The target was a bacterial acetyltransferase of the GNAT family, enzymes that typically transfer an acetyl group from acetyl-CoA to a substrate. The site lay along the face of a helix, the strand surface beside it and a short loop near the N-terminus.

Target sequence: MESSSQPMVRPARAEDSGALSELFGQLGFPCSPTDVVERLGSVADLALVVALEASVRGVITLNVMPVLHRPAPVGRISALVVAANHRGLGLGRLLVAAAESELALRGCGLVEVTSNVQLEQAHAFYKAAGYELTSYRFKKELAAAPNNSSKPTPLRGAA

Starting binder, an 87-residue miniprotein: MSEESEEEAFERMIEQFNEFYREFVKRVRKGEGNELERIVIAQYRLNRFREYLLKNGVTDEELIEAFIDAARKELEAAVKEVEEENQ

Folding the sequences together gives this model.
């Protein structure tokens, strides 16, 4: 039967940990399903998934950032990934639309994205979704990391 | 020091939902977004509002479901109006 071919967007759940582990790996941030469960316990309402036929095929992660100089918090999209074999189906647009809805519900007056991609495809995607390029992002590692770094650590919503 | 009563909190949450929901309905009536996006996001909003009420201590499940059903019917009516205008 074709009763559930429609995509569904919902908050991430602990049972999504396997699928999320794979999606974050595709984004370049390897982690175990156990790590995902632990992290969801602290930020569950700030990750949304899109599912097709009950299988998770994409994820968007969000932050709500109160800032002193603005009357309302700033929403931020910190990661967006759609499974490689399900791209081109509009799932990313659904995730962004749901993220905007969720951030508006949480009182955010604007949304920014911190995707540091040099690819024109990513810029075109966000421009088509109504986002404006307004600033550069600079980063600097501050951790007392091992002298022989074994792998890069992903950034998480630097401001 | 006075705190908001549960009834006042419920009314505020309903007003907040109605503000965002009406804005979505206006966009639907103007034909913004494709049909699939409208349906999926509306369902998302209804489910989030149910969870929001539960997290904020609204425990009367029959009242919650009646409100959600009324909101669903309003959305369905708005989508139907857009579809009939496009025929």
């Amino acid at each position: 039967m074709e009763s559930s071919s429609q995509p569904m967007v919902r908050p991430a759940r602990a049972e999504d940990s396997g699928a999320l582990s794979e999606l974050f790996g595709q984004l370049g941030f390897p982690c175990s399903p156990t790590d995902v469960v632990e992290r969801l316990g602290s930020v569950a309402d700030l990750a949304l998934v899109v599912a097709l036929e009950a299988s998770v095929r994409g994820v968007i992660t969000l932050n709500v950032m109160p800032v002193l100089h603005r009357p309302a918090p700033v929403g931020r999209i910190s990661a967006l990934v759609v499974a490689a074999n399900h791209r081109g189906l509009g799932l990313g647009r659904l995730l962004v639309a749901a993220a905007e809805s969720e951030l508006a519900l949480r009182g955010c007056g604007l949304v920014e994205v911190t995707s540091n991609v040099q690819l024109e495809q990513a810029h075109a995607f966000y421009k088509a979704a109504g986002y404006e390029l307004t600033s550069y992002r600079f980063k600097k590692e501050l951790a007392a990391a091992p002298n022989n770094s074994s792998k890069p650590t992903p950034l998480r919503g630097a401001a | 020091m006075s705190e908001e009563s549960e009834e006042e909190a419920f009314e505020r949450m309903i007003e907040q939902f109605n503000e965002f929901y009406r804005e979505f309905v206006k966009r639907v009536r103007k034909g913004e977004g494709n049909e699939l996006e409208r349906i999926v996001i509306a369902q998302y909003r209804l489910n989030r509002f149910r969870e929001y009420l539960l997290k904020n201590g609204v425990t009367d499940e029959e009242l919650i479901e009646a409100f959600i059903d009324a909101a669903r019917k309003e959305l369905e009516a708005a989508v139907k109006e857009v579809e009939e205008e496009n025929q």

The helical part of the site ran from target Arg93 to Arg106, the strands contributed Met8 to Pro11 and Leu48, and the loop supplied Gln6 and Pro7. The binder initially met this surface mainly with its second helix.

Binding was never measured, and every structure and outcome here came from a structure prediction model. Each step applied binder swaps to the reference, the best design up to that point.

## Step 1

Leu36Ser/Glu37Leu/Tyr44Asn was expected to hurt badly. In the reference, binder Leu36 rested on target Pro7, and Glu37 formed a salt bridge with Arg93. Binder Tyr44 lay against target Val9, Arg10, Leu48 and Ala98 while hydrogen-bonding to Glu102. The variant could not be placed reliably, perhaps because it gave up both the charge pair and much buried surface.

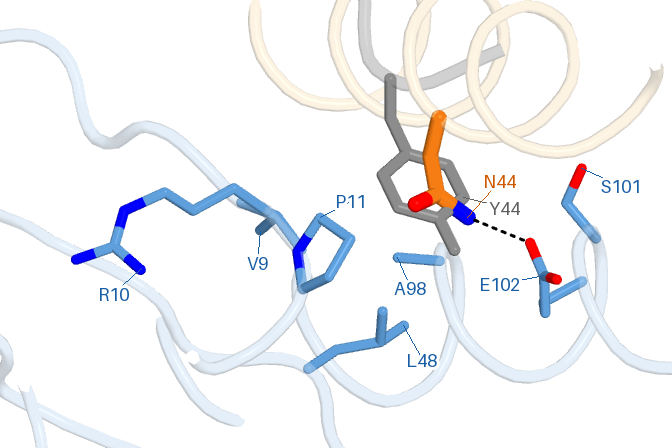
Tyr44Asn near target Val9, Leu48 and Glu102, with the old side chain gray, the new one orange and target residues blue. Dashes in these pictures mark polar contacts in a single prediction; the text follows the consensus of the predictions, so the two can differ.

## Step 2

For Gln16Met/Glu37Lys/Ile41Met, a large loss was expected. Binder Gln16 had only grazed target Leu105, whereas Ile41 had covered Ala97 and Ala98. No dependable binding geometry emerged. Lysine at binder position 37 would bring a positive charge toward target Arg93, a plausible but unisolated cause.

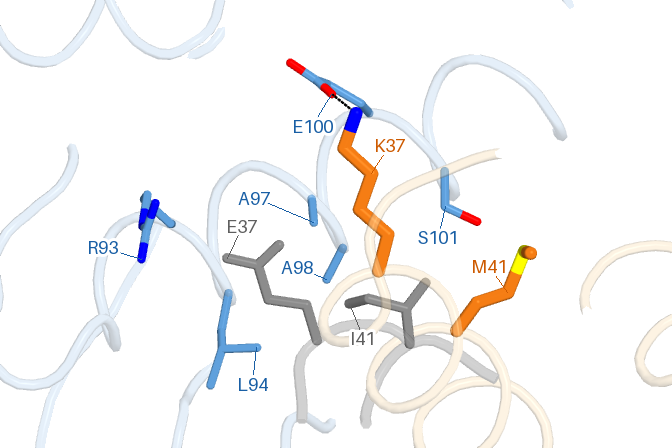
Ile41Met and Glu37Lys beside target Arg93, Leu94, Ala97 and Ala98.

## Step 3

Glu37Gln/Tyr44Ala/Lys55Leu was also expected to hurt severely, and the model settled on no clear complex. The swaps removed the binder charges that had paired with target Arg93 and Asp45. Alanine at position 44 would also leave empty the space the ring had filled between the target's strands and helix.

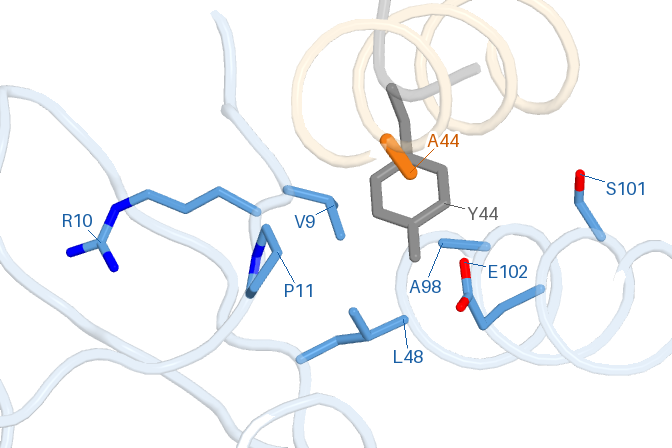
Tyr44Ala facing target Val9, Arg10, Leu48, Ala98 and Glu102.

## Step 4

Leu36Asp/Ile39Gln/Lys55Arg was expected to hurt, though less drastically. Binder Leu36 and Ile39 had faced the target loop, the latter just brushing Gln6. The variant's position was uncertain. Arginine preserved the charge that had met target Asp45, so suspicion fell more on the polar replacements, particularly an aspartate beside the nonpolar ring of Pro7.

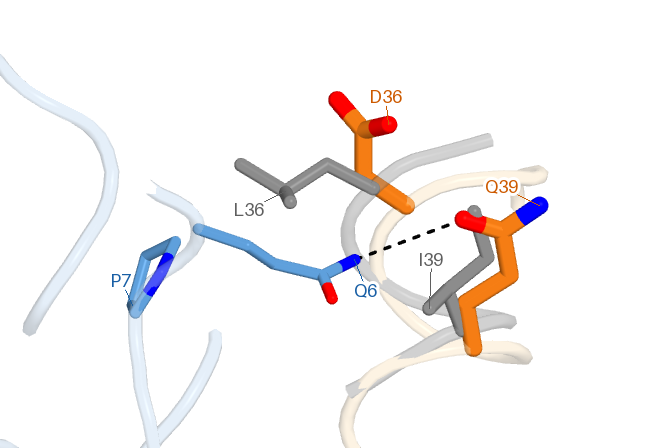
Leu36Asp and Ile39Gln beside target Gln6 and Pro7.

## Step 5

Ile39Glu/Tyr44Phe/Arg45Ile was expected to help, and it became the reference. Binder Phe44 kept the ring's contacts with target Val9, Arg10, Leu48 and Ala98 but lost those with Glu102, including the hydrogen bond. Binder Ile45 leaned on target Ser101, where arginine had made hydrogen bonds, and Glu39 remained marginal to Gln6.

Nearby, binder Phe20 reached target Ser101, and Val40 shifted from Val9 to Pro7. Nonpolar cover around the serine may have outweighed the lost hydrogen bonds, although no swap was tested alone.

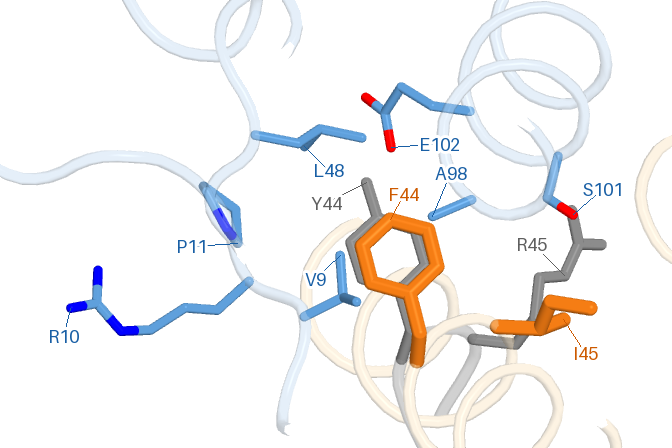
Tyr44Phe and Arg45Ile near target Val9, Leu48, Ser101 and Glu102.

## Step 6

The model expected Leu36Trp/Glu37Lys/Arg48Tyr to hurt heavily. Binder Leu36 had sat against target Gln6 and Pro7, Glu37 had paired with Arg93, and Arg48 had paired with Glu102 despite lying near the like-charged Arg106. Neither salt bridge could survive these swaps, and tryptophan might have crowded the loop, but no trustworthy pose was available to check this.

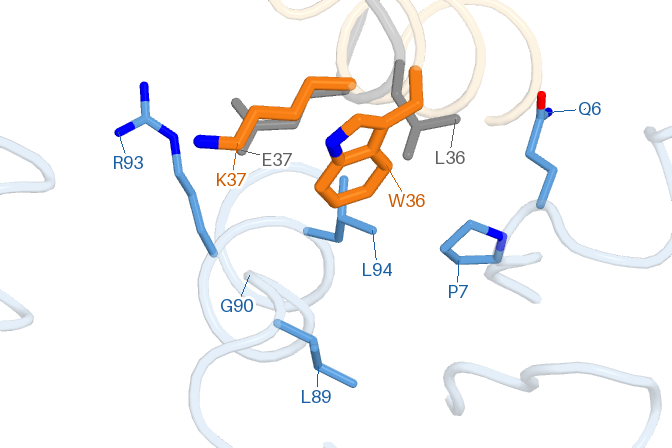
Glu37Lys and Leu36Trp near target Gln6, Pro7, Arg93 and Leu94, with the variant laid onto the earlier design's pose.

## Step 7

Leu36Met/Glu37Pro/Gln43Arg was expected to hurt. Binder residue 36 left the target loop and only skimmed Ala97, while Pro37 met Pro7 instead of Arg93 and Leu94. Binder Arg43 stayed at the fringe of target Gln6. This exchange of partners suggested a repositioned binder, possibly because proline both removed the charge and disturbed the helical backbone.

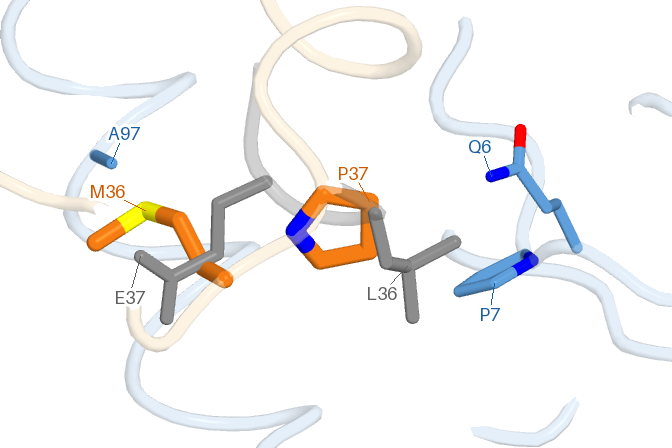
Leu36Met and Glu37Pro near target Gln6, Pro7 and Ala97, with the old binder laid onto the new pose.

## Step 8

With Leu36Gly/Val40Ile/Ile41Val, the expected harm was large. Binder Leu36 and Val40 had shared the target loop, with Val40 also touching Leu94, and Ile41 had spanned Leu94, Ala97 and Ala98. The variant found no convincing placement. Glycine removes a side chain and tends to destabilize helices, but the two conservative swaps could not be cleared of blame.

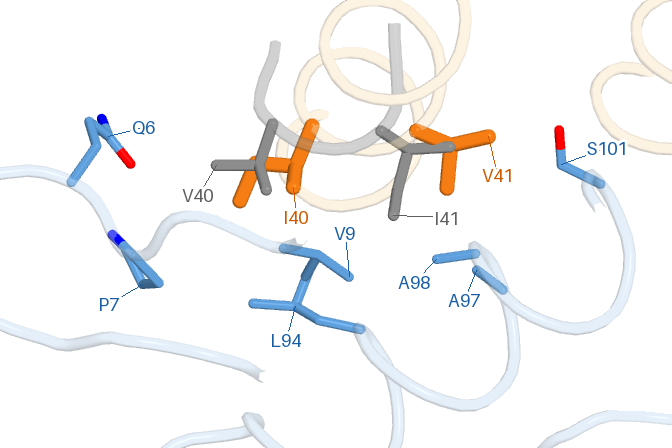
Val40Ile and Ile41Val facing target Gln6, Pro7, Leu94, Ala97 and Ala98.

## Step 9

Glu23Trp/Ile41Val/Phe44Tyr was expected to help greatly, and all three swaps were carried forward. Binder Glu23, on the first helix, had made no lasting contact, whereas Trp23 lay across target Glu100, Ser101 and Ala104. The restored binder Tyr44 regained its hydrogen bond to target Glu102, and the smaller Val41 retained only Ala97.

Binder Ile45 extended to target Leu105, Val40 returned to Val9, and both Leu36 and Val40 left Pro7. The broad indole surface and recovered hydrogen bond were likely contributors. Valine at 41, also present in step 8, was evidently tolerable in this setting.

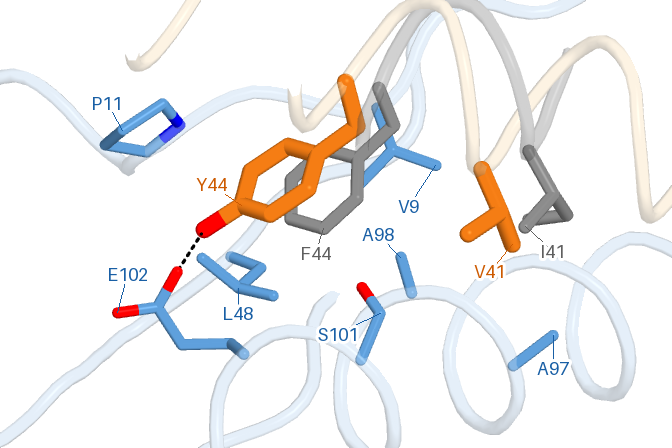
Phe44Tyr and Ile41Val near target Val9, Leu48, Ala97, Ala98 and Glu102.

## Step 10

Leu36Ile/Glu37Tyr/Val40Ala was expected to hurt substantially, leaving the binder's location unresolved. Binder Leu36 had touched target Gln6, Glu37 had paired with Arg93, and Val40 had bridged Gln6, Val9 and Leu94. Alanine was probably too short to span that gap, while tyrosine put a bulky neutral ring in place of the acid.

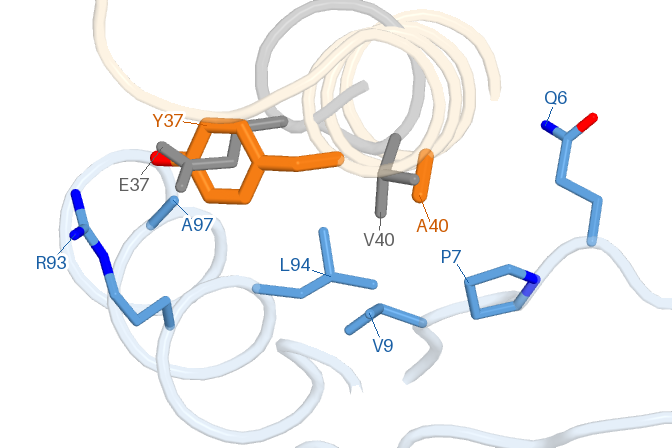
Glu37Tyr and Val40Ala near target Gln6, Val9, Arg93 and Leu94.

## Step 11

A steep decline was expected from Leu36Phe/Glu37Leu/Tyr44Lys, again without a well-defined complex. The swaps altered the binder's contact with target Gln6 and removed its charge pairing with Arg93. Lysine at 44 could in principle pair with target Glu102, but a flexible charged chain seemed a poor substitute for a ring against Val9 and Leu48.

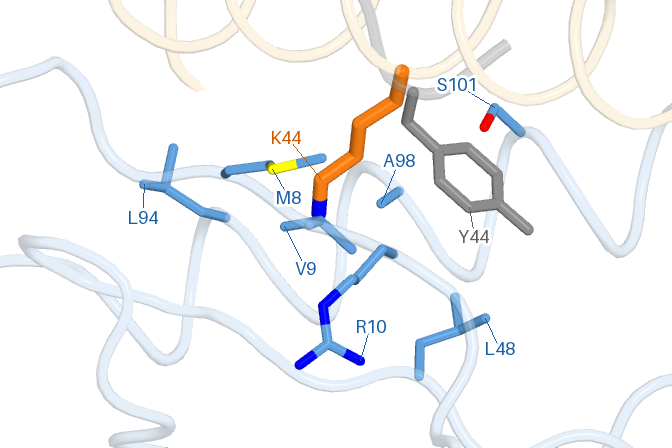
Tyr44Lys near target Val9, Arg10, Leu48 and Ala98, with the variant laid onto the earlier design's pose.

## Step 12

Glu19Ile/Glu32Gln/Glu51Asp was expected to help and became the new reference. Binder Glu19 had hardly reached target Leu105, but Ile19 settled against it, a natural match of aliphatic side chains. Binder positions 32 and 51 made no persistent target contact before or after, making isoleucine the likeliest, though unproven, contributor.

Elsewhere, binder Glu37 moved from target Arg93 toward Ala97, and Val41 took over Ala98 from Tyr44.

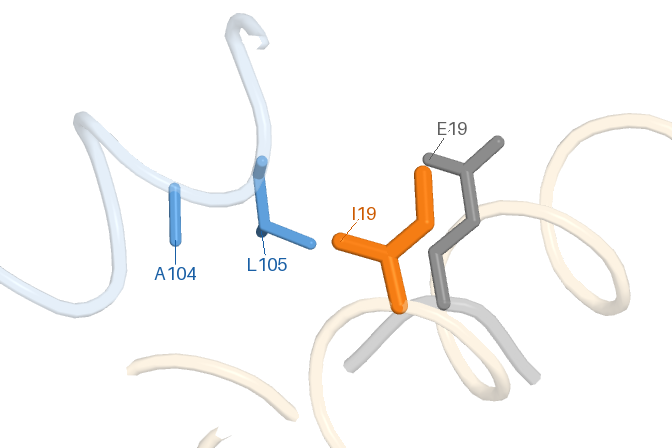
Glu19Ile beside target Ala104 and Leu105.

## Step 13

Trp23Phe/Leu36Asp/Glu39Phe was expected to hurt considerably. Binder Phe23 met the same target residues as tryptophan, and Phe39 gained contact with Gln6. However, binder Asp36 left Gln6 and scarcely reached Leu94, while Val40 lost Gln6, Val41 lost Ala98 and Tyr44 lost Arg10.

New contacts elsewhere, including binder Phe20 with target Leu105, apparently did not compensate. Aspartate at 36 had now appeared in two setbacks, although the smaller ring at 23 might also have mattered.

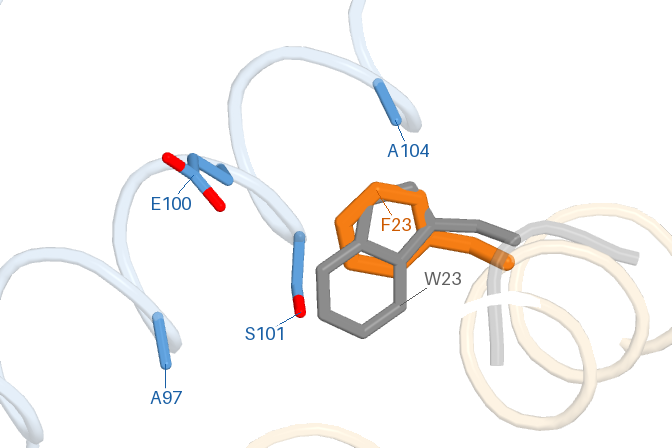
Trp23Phe against target Glu100, Ser101 and Ala104.

## Step 14

Gln16Leu/Val40Tyr/Val41Asn was expected to do major harm. Binder Leu16 still touched target Leu105 but lost glutamine's hydrogen bond to its backbone. Binder Tyr40 kept target Leu94 and traded Gln6 and Val9 for Ala97. Asn41 replaced nonpolar contact with hydrogen bonds to target Ser101 and the Ala97 backbone.

Binder Leu36 and Glu37 also lost contacts, suggesting that the bulky tyrosine had displaced the helix. The new hydrogen bonds did not rescue the design.

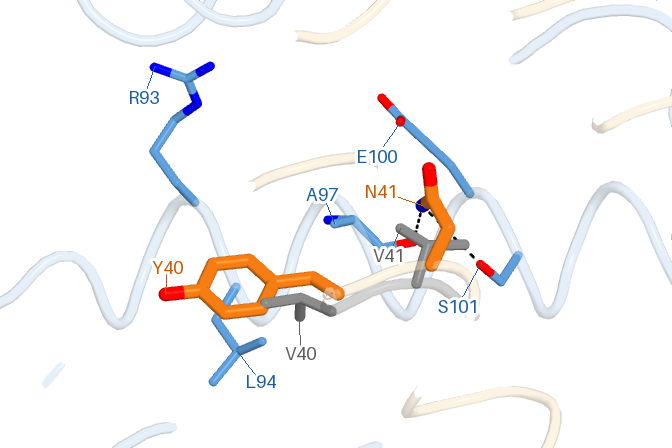
Val40Tyr and Val41Asn near target Leu94, Ala97 and Ser101, with the old binder laid onto the new pose.

## Step 15

Ile19Val/Phe20Trp/Glu37Leu was expected to hurt markedly. Binder Val19 withdrew from target Leu105 and only brushed Ala104, while Trp20 reached Leu105 and hydrogen-bonded to the backbone of Ser101, the residue phenylalanine had covered. Binder Leu37 kept glutamate's contacts with target Leu94 and Ala97, so its own contacts did not explain the loss.

Despite gains elsewhere, binder Val40, Val41 and Ile45 lost target Val9, Ala98 and Ser101, respectively. The larger ring at 20 may have unsettled the second helix.

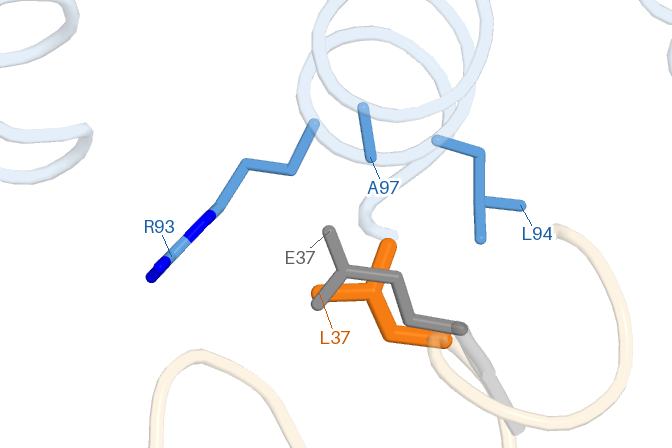
Glu37Leu beside target Arg93, Leu94 and Ala97.

## The final design

The best design was the reference from step 12, with a confidently modelled interface and a large predicted improvement over the start. It carried Glu19Ile/Glu23Trp/Glu32Gln/Ile39Glu/Ile41Val/Arg45Ile/Glu51Asp.

Final binder: MSEESEEEAFERMIEQFNIFYRWFVKRVRKGQGNELEREVVAQYILNRFRDYLLKNGVTDEELIEAFIDAARKELEAAVKEVEEENQ

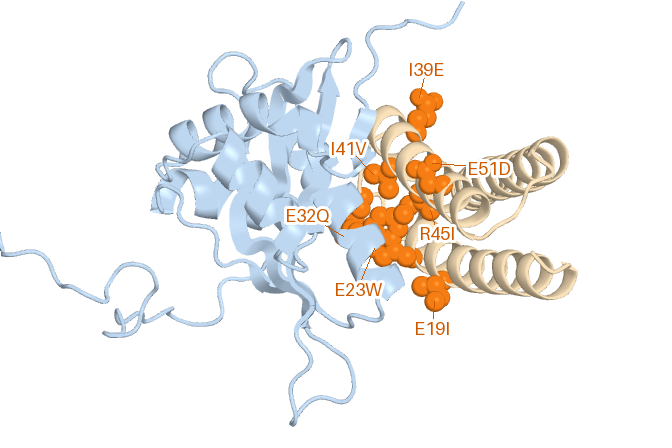
The whole final complex, with the target pale blue, the binder pale orange and side chains that differ from the start as orange spheres.

## What this target wanted

The predictions favored an aromatic ring at binder position 44, against target Val9, Arg10 and Leu48. Phenylalanine was tolerated, and tyrosine added a hydrogen bond to Glu102. Compact nonpolar side chains suited the rest of this face, with binder Val40 against target Val9 and Leu94, Val41 over Ala97 and Ala98, and Ile45 over Ser101 and Leu105.

They also favored engaging the first helix, with binder Ile19 on target Leu105, Phe20 on Ser101 and Trp23 across Glu100 to Ala104. Polar contacts completed the interface: binder Gln16 bonded to the target Leu105 backbone, Arg27 paired with Glu100, and Arg48 paired with Glu102.

Keeping binder Leu36 and Glu37 was favored, since every variant replacing either fared worse, although Glu37's salt bridge was absent from the final model. The predictions also argued against nonaromatic residues at 44, resizing Val40, and asparagine at 41. Because swaps always came in groups, these preferences remained inferences from combinations.